# Substitutions in an antibody Fv modelled against a bacterial PH domain-containing protein

The target was a PH domain-containing protein from the Terrabacteria group, possibly a single domain of it: MKNVTKDERENWIINIENTASTISSQLGSAVVDGVFQRYGAHSVENLNPSDLPDVFSELYAIEADLR

The starting Fv, with VH and VL each numbered sequentially: VH: QVQLVQSGAEVKETGESLNISCKVSGNDLTYYSVSWVRQMPGNGLEWMGRISLGLIKANYRPSFQGHVTISADKSTSTAYLQWRSLKASDTAMYYCARRVYYSGSSSYQNKEQGIWGQGTMVTVSS VL: EIVMTQSPLTLPVTPGAPASISCRSSQSLVVFPGISRLDWYLQKPGQSPQLLIYLASNRASGVPDRFSGSGSGTDFTLKISRVEAEDVGVYYCMQSVNRIDFGQGTRLEIK

In silico complex, binder last:
């Protein structure tokens, strides 16, 4: 079982929010909402800490394809 | 199951135009992109560029900018690679490729895959 | 543009022996602590490339566990613990941090 510190969780969330904001501005918020929904969440705050790396990796890939 | 199906092999002459295609079938996620990769005979893989199906916006490796056009038709989930005037040096295998993400579950974490088309051989004679 | 440098470029291996392929990038591929966007592909003779390893160390679906990836930042290694005849082909590393760049390829051969 992997424990995520409060500082680690905050760092994941900040980076997820920044990436999600860029995606939303270019592709619309429905894309980001769809990713969160596949992890059972309506917002970044609802994500299980254990899912944060996978969510970040997916959002990063979507944003990177826009550049 | 996502698949990329490319148009058939082409035998052309220098100066001719060409449009080859890559159709994405299966689960159609409109925010993904399709990359084009060139492999000249006996050589390695060379990323040419990609197009976001969500924006219909292409991004190119600088060395390919202006030499080819990458486009897409969102309604048919098809990406295209186009030449206005082929050169003998365009002789190569051309692949399309994309990333695929699967839904996660408690026993199956979200997985990434790189899915490639079967390739389109383009032969340009002078 | 990120230069991806593989070594060796040709790797003759006795069947059953281990193999190791190095990939070095001109820039760090870290996008977040613990996440390097480095993939490994195998192109078997006459086939399209197939994904072996993603994010430096994760095996793709259906890839035998004799394949493993390691490394972070700029230095990465693909290992095959026990080479089989079906492993013949060209191995490529690929970065996906800023667009896409491939290494030159490593041709694995049975000797």
């Amino acid at each position: 079982m992997k424990n995520v510190t409060k500082d680690e969780r905050e760092n994941w969330i900040i980076n997820i929010e920044n990436t999600a904001s860029t995606i939303s501005s270019q592709l619309g918020s429905a894309v980001v909402d769809g990713v969160f929904q596949r992890y059972g969440a309506h917002s970044v705050e609802n994500l299980n800490p254990s899912d944060l790396p996978d969510v970040f990796s997916e959002l990063y890939a979507i944003e990177a394809d826009l550049r | 199951q996502v698949q990329l199906v490319q148009s058939g092999a082409e035998v052309k002459e220098t100066g001719e135009s060409l449009n080859i295609s890559c159709k994405v079938s299966g689960n159609d996620l409109t925010y993904y992109s399709v990359s084009w990769v060139r492999q000249m005979p006996g050589n390695g893989l060379e990323w040419m560029g990609r197009i976001s199906l969500g924006l219909i916006k292409a991004n190119y490796r600088p060395s390919f900018q202006g030499h080819v056009t990458i486009s897409a038709d969102k309604s048919t989930s098809t990406a295209y690679l186009q030449w206005r005037s082929l050169k003998a040096s365009d002789t190569a295998m051309y692949y399309c490729a994309r990333r695929v993400y699967y839904s996660g579950s408690s026993s199956y974490q979200n997985k990434e895959q790189g899915i490639w088309g079967q390739g389109t051989m383009v032969t340009v004679s002078s | 543009e990120i230069v991806m440098t593989q070594s060796p470029l040709t790797l003759p291996v006795t069947p059953g022996a281990p193999a190791s392929i190095s990939c070095r990038s001109s820039q760090s591929l870290v996008v977040f602590p613990g996440i390097s966007r480095l993939d490994w592909y195998l192109q078997k003779p006459g086939q399209s490339p197939q994904l072996l390893i993603y994010l430096a160390s994760n095996r793709a679906s259906g890839v035998p566990d004799r394949f493993s990836g390691s490394g972070s930042g700029t230095d990465f290694t693909l290992k095959i613990s026990r080479v089989e005849a079906e492993d013949v082909g060209v191995y490529y590393c690929m970065q996906s941090v800023n667009r896409i760049d491939f290494g030159q390829g490593t041709r694995l051969e049975i000797k």

None of these antibodies was made or assayed, so every structure and every effect on binding is a prediction.

## Mutant 1: VH Gly54 and VL Leu55

Proline in place of VH Gly54, with isoleucine in place of VL Leu55, was predicted to be tolerated, ranking about level with the starting design. Gly54 had only grazed target Leu27, and proline made no steady contact. Isoleucine brushed target Ser57 as leucine had. The pose shifted, adding packing by CDR-H1 but costing VH Arg50 its hydrogen bonds to the target backbone, changes that may have offset each other. The starting design remained the reference, the best so far.

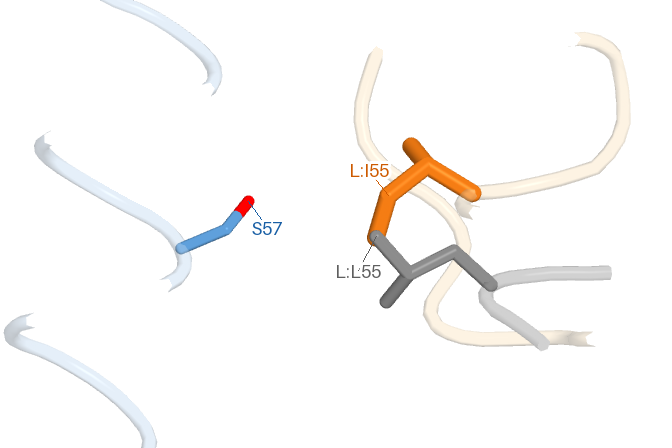
Isoleucine in place of VL Leu55 near target Ser57, with the old side chain gray, the new one orange and the target blue. Only one of the repeated predictions is pictured each time, with dashes for its possible hydrogen bonds; the description keeps to bonds found in a majority of the models.

## Mutant 2: VL Val31 and VL Arg37

With phenylalanine in place of VL Val31 and lysine in place of VL Arg37, predicted affinity fell sharply. Both original CDR-L1 residues had packed against target Tyr60. The mutant had no reliable pose, so crowding by the larger ring was only one possible explanation.

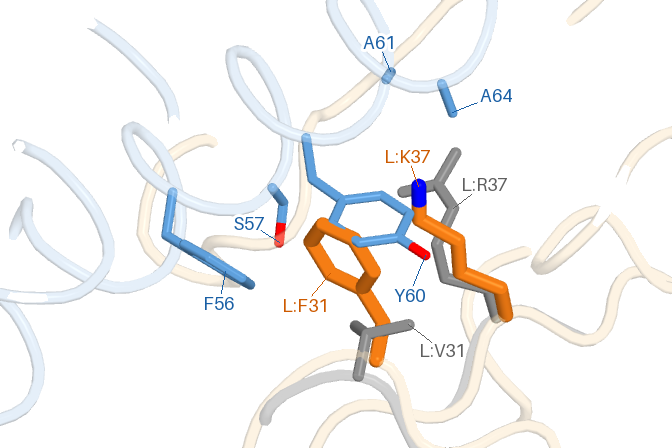
Phenylalanine and lysine in place of VL Val31 and Arg37, overlaid on the reference pose near target Phe56, Ser57 and Tyr60.

## Mutant 3: VL Ile35 and VL Val97

Threonine in place of VL Ile35 and proline in place of VL Val97 together ranked lower than the reference. Ile35 had rested against target Trp12 and Phe56, while the Val97 backbone had hydrogen-bonded to target Tyr60 and Arg67. Threonine offers less hydrophobic surface, and proline constrains the backbone and lacks its amide hydrogen. Either could have mattered, but the pose was too uncertain to tell.

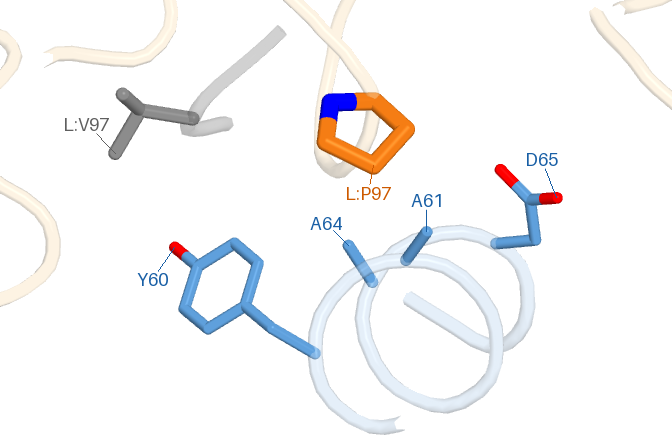
Proline in place of VL Val97, overlaid on the reference pose near target Tyr60, Ala64 and Asp65.

## Mutant 4: VH Leu55 and VL Arg99

Arginine in place of VH Leu55, paired with lysine in place of VL Arg99, gave a predicted loss. Leu55, in CDR-H2, had packed against target Gln26, Leu27 and Leu66. Arginine added a hydrogen bond to Gln26 but let go of Leu66, perhaps a poor trade on a largely hydrophobic patch. The lysine only skimmed target Arg67, like its predecessor.

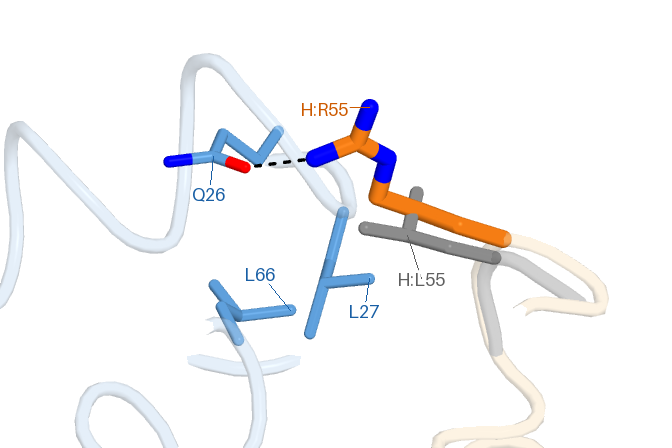
Arginine in place of VH Leu55 beside target Gln26, Leu27 and Leu66.

## Mutant 5: VH Arg50 and VL Phe32

Aspartate in place of VH Arg50 and tyrosine in place of VL Phe32 were predicted to be severely damaging together. Arg50 had formed a salt bridge with target Asp65 and hydrogen bonds to the backbone of Ala64 and Asp65. Phe32 had lain against target Asn11, Trp12, Asn15 and Phe56. No dependable pose emerged. Repulsion between the new aspartate and Asp65 was a plausible cause, though tyrosine's added hydroxyl could have contributed.

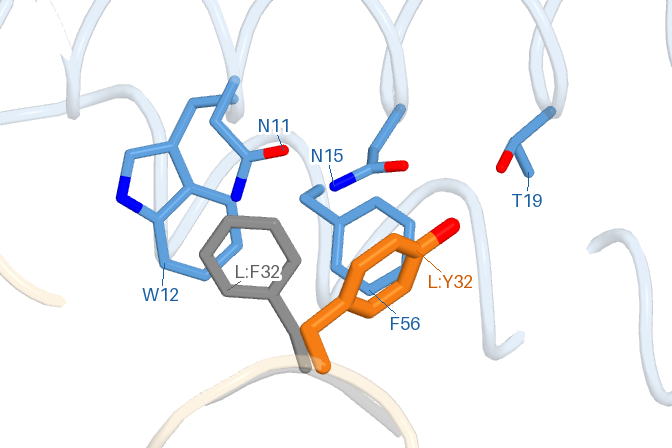
Tyrosine in place of VL Phe32 near target Asn11, Trp12, Asn15 and Phe56.

## Mutant 6: VH Tyr31 and VH Gln109

The mutant with leucine in place of VH Tyr31 and tyrosine in place of VH Gln109 ranked lower. Tyr31, in CDR-H1, had covered target Val31 and Ile62, whereas Gln109 had no steady contact. Leucine may have covered that surface less well than a broad ring, but the mutant could not be placed with confidence.

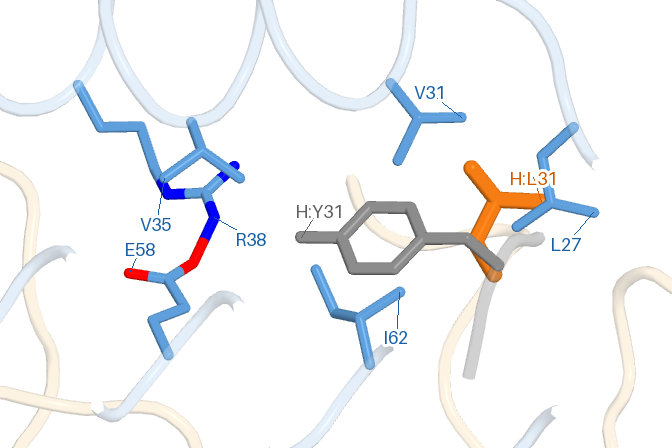
Leucine in place of VH Tyr31 near target Leu27, Val31 and Ile62.

## Mutant 7: VH Ser103 and VL Arg37

Predicted affinity rose with glycine in place of VH Ser103 and phenylalanine in place of VL Arg37. Where arginine had packed only against target Tyr60, phenylalanine also reached Ser57 and Ala61, suggesting that a flat, nonpolar ring suited this helical face.

Position 103 stayed peripheral, grazing target Tyr39 and Asp54 instead of Arg38. Nearby in CDR-H3, VH Ser105 gained packing against Tyr39 and VH Tyr108 against Arg38, while VL Val97 lost its hydrogen bond to Tyr60. Neither substitution could be credited alone, and both passed into the new reference.

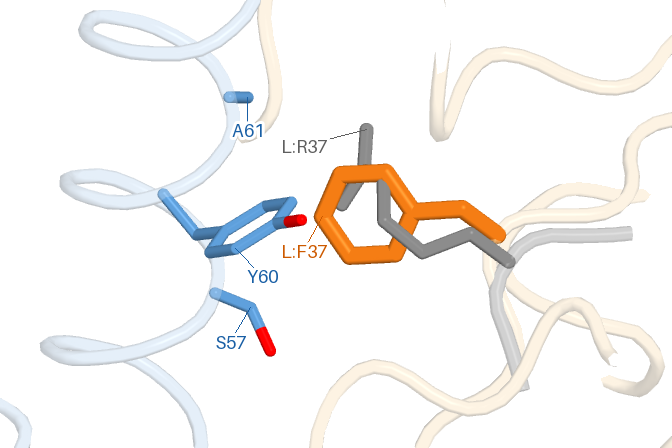
Phenylalanine in place of VL Arg37 beside target Ser57, Tyr60 and Ala61.

## Mutant 8: VH Arg99 and VH Ser105

Lysine in place of VH Arg99, with alanine in place of VH Ser105, brought a large predicted loss. Arg99 had only brushed target Asp65, whereas lysine formed a salt bridge with it and packed against Ala61. However, alanine gave up the serine's contact with target Tyr39, and VH Tyr31 lost a hydrogen bond to target Arg38. These mixed changes did not readily explain so steep a drop.

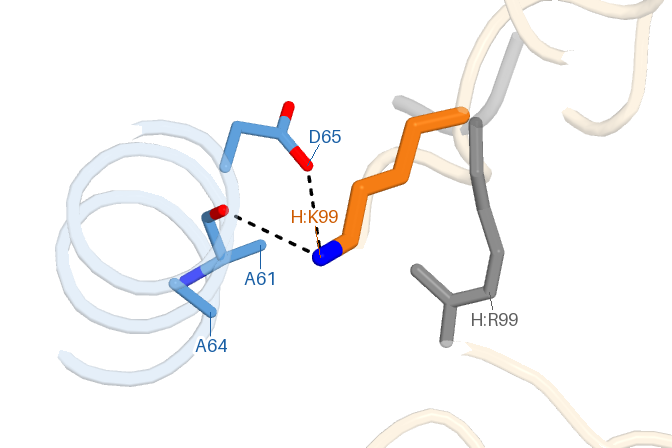
Lysine in place of VH Arg99 near target Ala61, Ala64 and Asp65.

## Mutant 9: VH Tyr102 and VH Ser107

Threonine in place of VH Tyr102 and asparagine in place of VH Ser107 lowered predicted affinity. The originals had lightly touched target Glu58 and Arg38, respectively. Threonine only grazed Tyr39, and asparagine found no steady partner. Contacts also disappeared between VH Tyr31 and Arg38, VH Ser105 and Tyr39, and VL Phe32 and target Asn11, so these CDR-H3 positions may have helped to seat other residues.

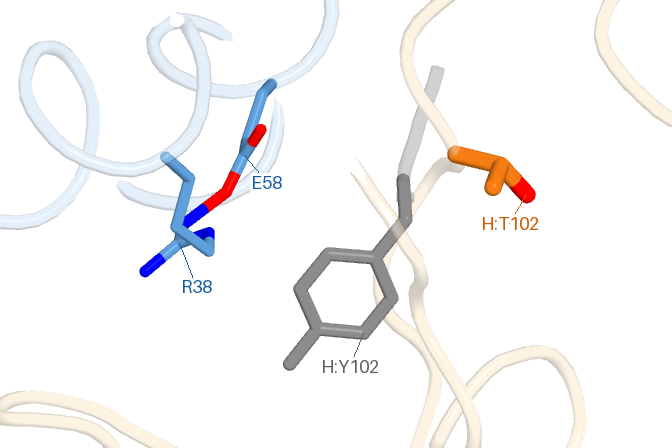
Threonine in place of VH Tyr102 near target Arg38 and Glu58.

## Mutant 10: VH Tyr101 and VL Ile35

With aspartate in place of VH Tyr101 and tyrosine in place of VL Ile35, the design ranked far lower. Tyr101 had packed against target Glu58, and Ile35 against target Trp12. An acid near Glu58 could have been repelled, and a ring might have crowded Trp12, but there was no trustworthy pose to confirm either idea.

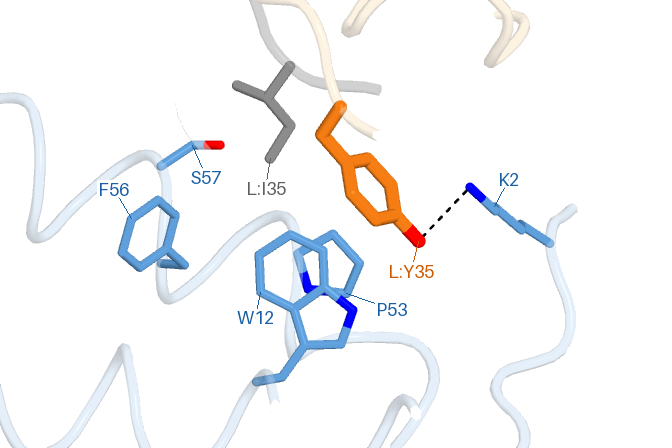
Tyrosine in place of VL Ile35 near target Trp12, Pro53 and Phe56.

## Mutant 11: VH Thr30 and VL Asn98

Proline in place of VH Thr30, together with serine in place of VL Asn98, was predicted to be advantageous. Neither position made steady contact with the target before or after. Elsewhere, VH Tyr101 gained packing against target Ile62 and Asp65 and a hydrogen bond to Asp65, while VH Tyr108 lost its packing against target Arg38. The effect was presumably indirect, perhaps through loop shape. This mutant became the reference.

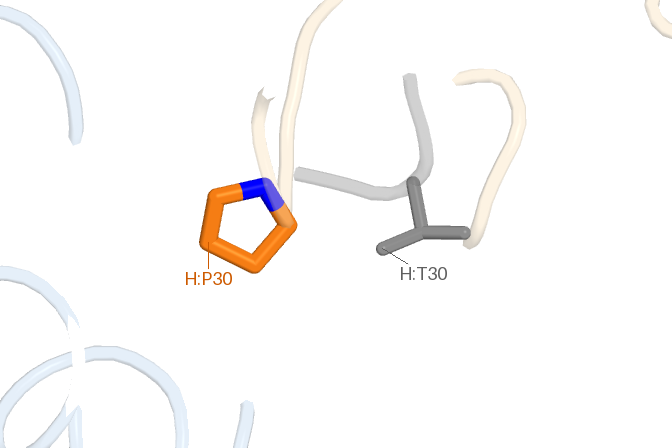
Proline in place of VH Thr30, with the earlier binder overlaid on the new pose and no target residue near enough to draw.

## Mutant 12: VL Val30 and VL Phe32

Glutamine in place of VL Val30 and methionine in place of VL Phe32 gave a predicted gain. Position 30 still had no steady contact. Methionine kept phenylalanine's partners, target Asn11, Trp12, Asn15 and Phe56, so this patch apparently did not require a ring.

Over in CDR-H3, the backbones of VH Gly104 and Ser105 gained hydrogen bonds to target Asp54, with Gly104 releasing Tyr39. VH Tyr102 moved from target Ser57 and Ala61 to Glu58. This rearrangement may have helped, though the contacts did not show which substitution prompted it. Both joined the reference.

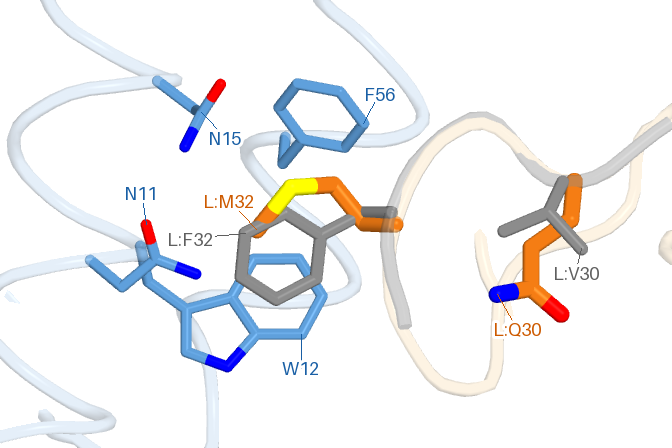
Glutamine and methionine in place of VL Val30 and Phe32, with target Asn11, Trp12, Asn15 and Phe56.

## Mutant 13: VH Arg50 and VH Tyr101

Predicted affinity dropped steeply with tryptophan in place of VH Arg50 and lysine in place of VH Tyr101. Tryptophan packed against target Ala64 and Asp65 but lacked arginine's salt bridge and hydrogen bonds. Lysine lost the tyrosine's hold on Ala61, Ile62 and Asp65 and sat near the like charge of target Arg38. Both changes stripped polar partners from Asp65, a likely reason for the loss.

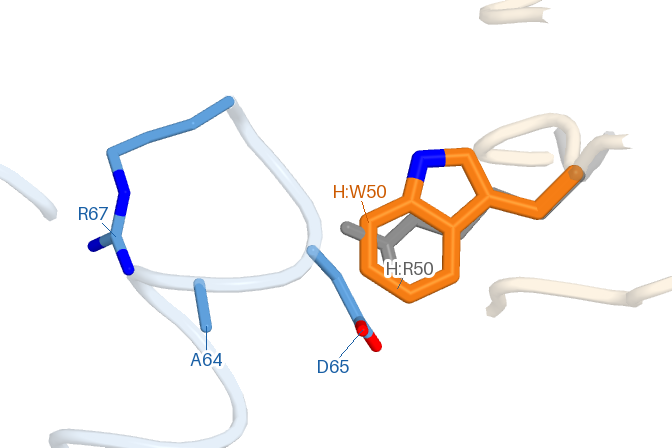
Tryptophan in place of VH Arg50 near target Ala64, Asp65 and Arg67.

## Mutant 14: VH Tyr32 and VH Arg99

Serine in place of VH Tyr32, combined with leucine in place of VH Arg99, was predicted to be very damaging. In the current reference, Arg99 packed against target Ala61 and formed a salt bridge with Asp65, which Tyr32 lightly touched. Neither replacement kept a steady contact, and the Fv adopted a different pose. Losing the charge pair may have contributed, although the earlier lysine mutant had such a pair and also fared poorly.

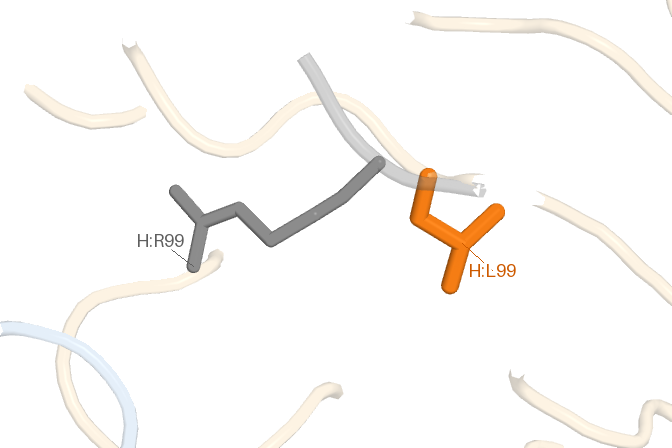
Leucine in place of VH Arg99, with the earlier binder overlaid on the new pose and no target residue near enough to draw.

## Mutant 15: VH Arg99 and VH Tyr101

Asparagine in place of both VH Arg99 and VH Tyr101 ranked far below the reference. Both originals had engaged target Ala61 and Asp65, and the tyrosine also Ile62. Short, neutral amides probably lacked the reach and packing surface to stand in, though the pose was unresolved.

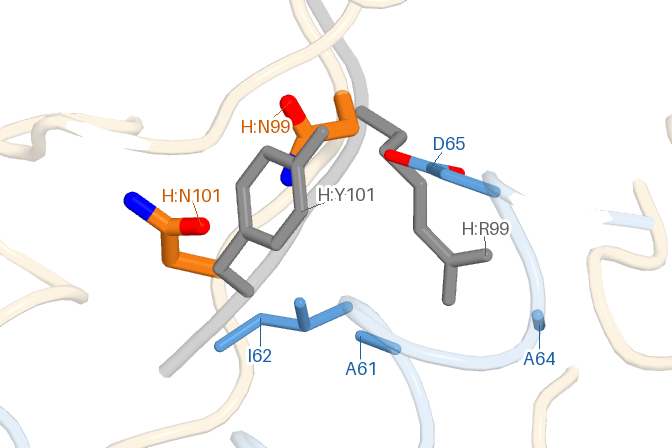
Asparagine in place of VH Arg99 and Tyr101, overlaid on the reference pose near target Ala61, Ile62 and Asp65.

## Mutant 16: VH Arg50 and VL Arg99

Tyrosine in place of VH Arg50, with asparagine in place of VL Arg99, produced a heavy predicted loss. Tyrosine packed against target Asp65 without arginine's salt bridge or hydrogen bonds, and asparagine lost a glancing contact with target Arg67. The pose shifted, VH Ser33 and Tyr101 stopped packing against Asp65, and VL Met32 left target Asn11. As with tryptophan, a ring seemed a poor replacement for the charge at VH position 50.

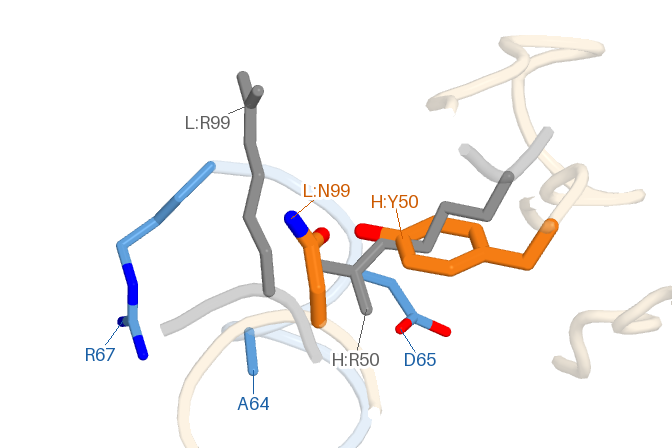
Tyrosine and asparagine in place of VH Arg50 and VL Arg99, near target Ala64, Asp65 and Arg67.

## What the predictions favored

Mutant 12 was the best design overall, ranking far higher than the start with a confidently modelled interface. It carried VH Pro30 and Gly103, and VL Gln30, Met32, Phe37 and Ser98.

Its sequence: VH: QVQLVQSGAEVKETGESLNISCKVSGNDLPYYSVSWVRQMPGNGLEWMGRISLGLIKANYRPSFQGHVTISADKSTSTAYLQWRSLKASDTAMYYCARRVYYGGSSSYQNKEQGIWGQGTMVTVSS VL: EIVMTQSPLTLPVTPGAPASISCRSSQSLQVMPGISFLDWYLQKPGQSPQLLIYLASNRASGVPDRFSGSGSGTDFTLKISRVEAEDVGVYYCMQSVSRIDFGQGTRLEIK

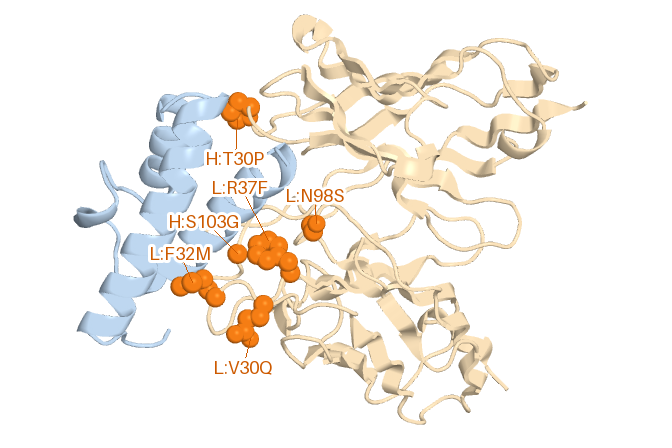
The final complex, with the target pale blue, the binder pale orange and side chains that differ from the start as orange spheres.

Substitutions came in pairs, so preferences at single positions remained inferences. Above all, the predictions favored surrounding target Asp65 with positive charge and hydrogen-bond donors: arginines at VH 50 and 99, serine at VH 33, and tyrosine at VH 101, whose ring also covered target Ala61 and Ile62.

They favored hydrophobic packing around that center. VH Tyr31 and Leu55 covered the target's Leu27, Val31 and Leu66. VL Val31 and Phe37 met target Tyr60, while VL Met32 and Ile35 met target Trp12. Further support came from VH Gly104 and Ser105 hydrogen-bonding to target Asp54, VH Tyr102 and Tyr108 packing against target Arg38, and the VL Val97 backbone bonding to target Arg67.

The changes to avoid, on these predictions, were an acid or ring at VH 50, any replacement tried for VH Arg99, even lysine, and charged or small polar residues at VH 101. Arginine at VH 55, phenylalanine at VL 31, threonine or tyrosine at VL 35 and proline at VL 97 also appeared only in lower-ranking mutants.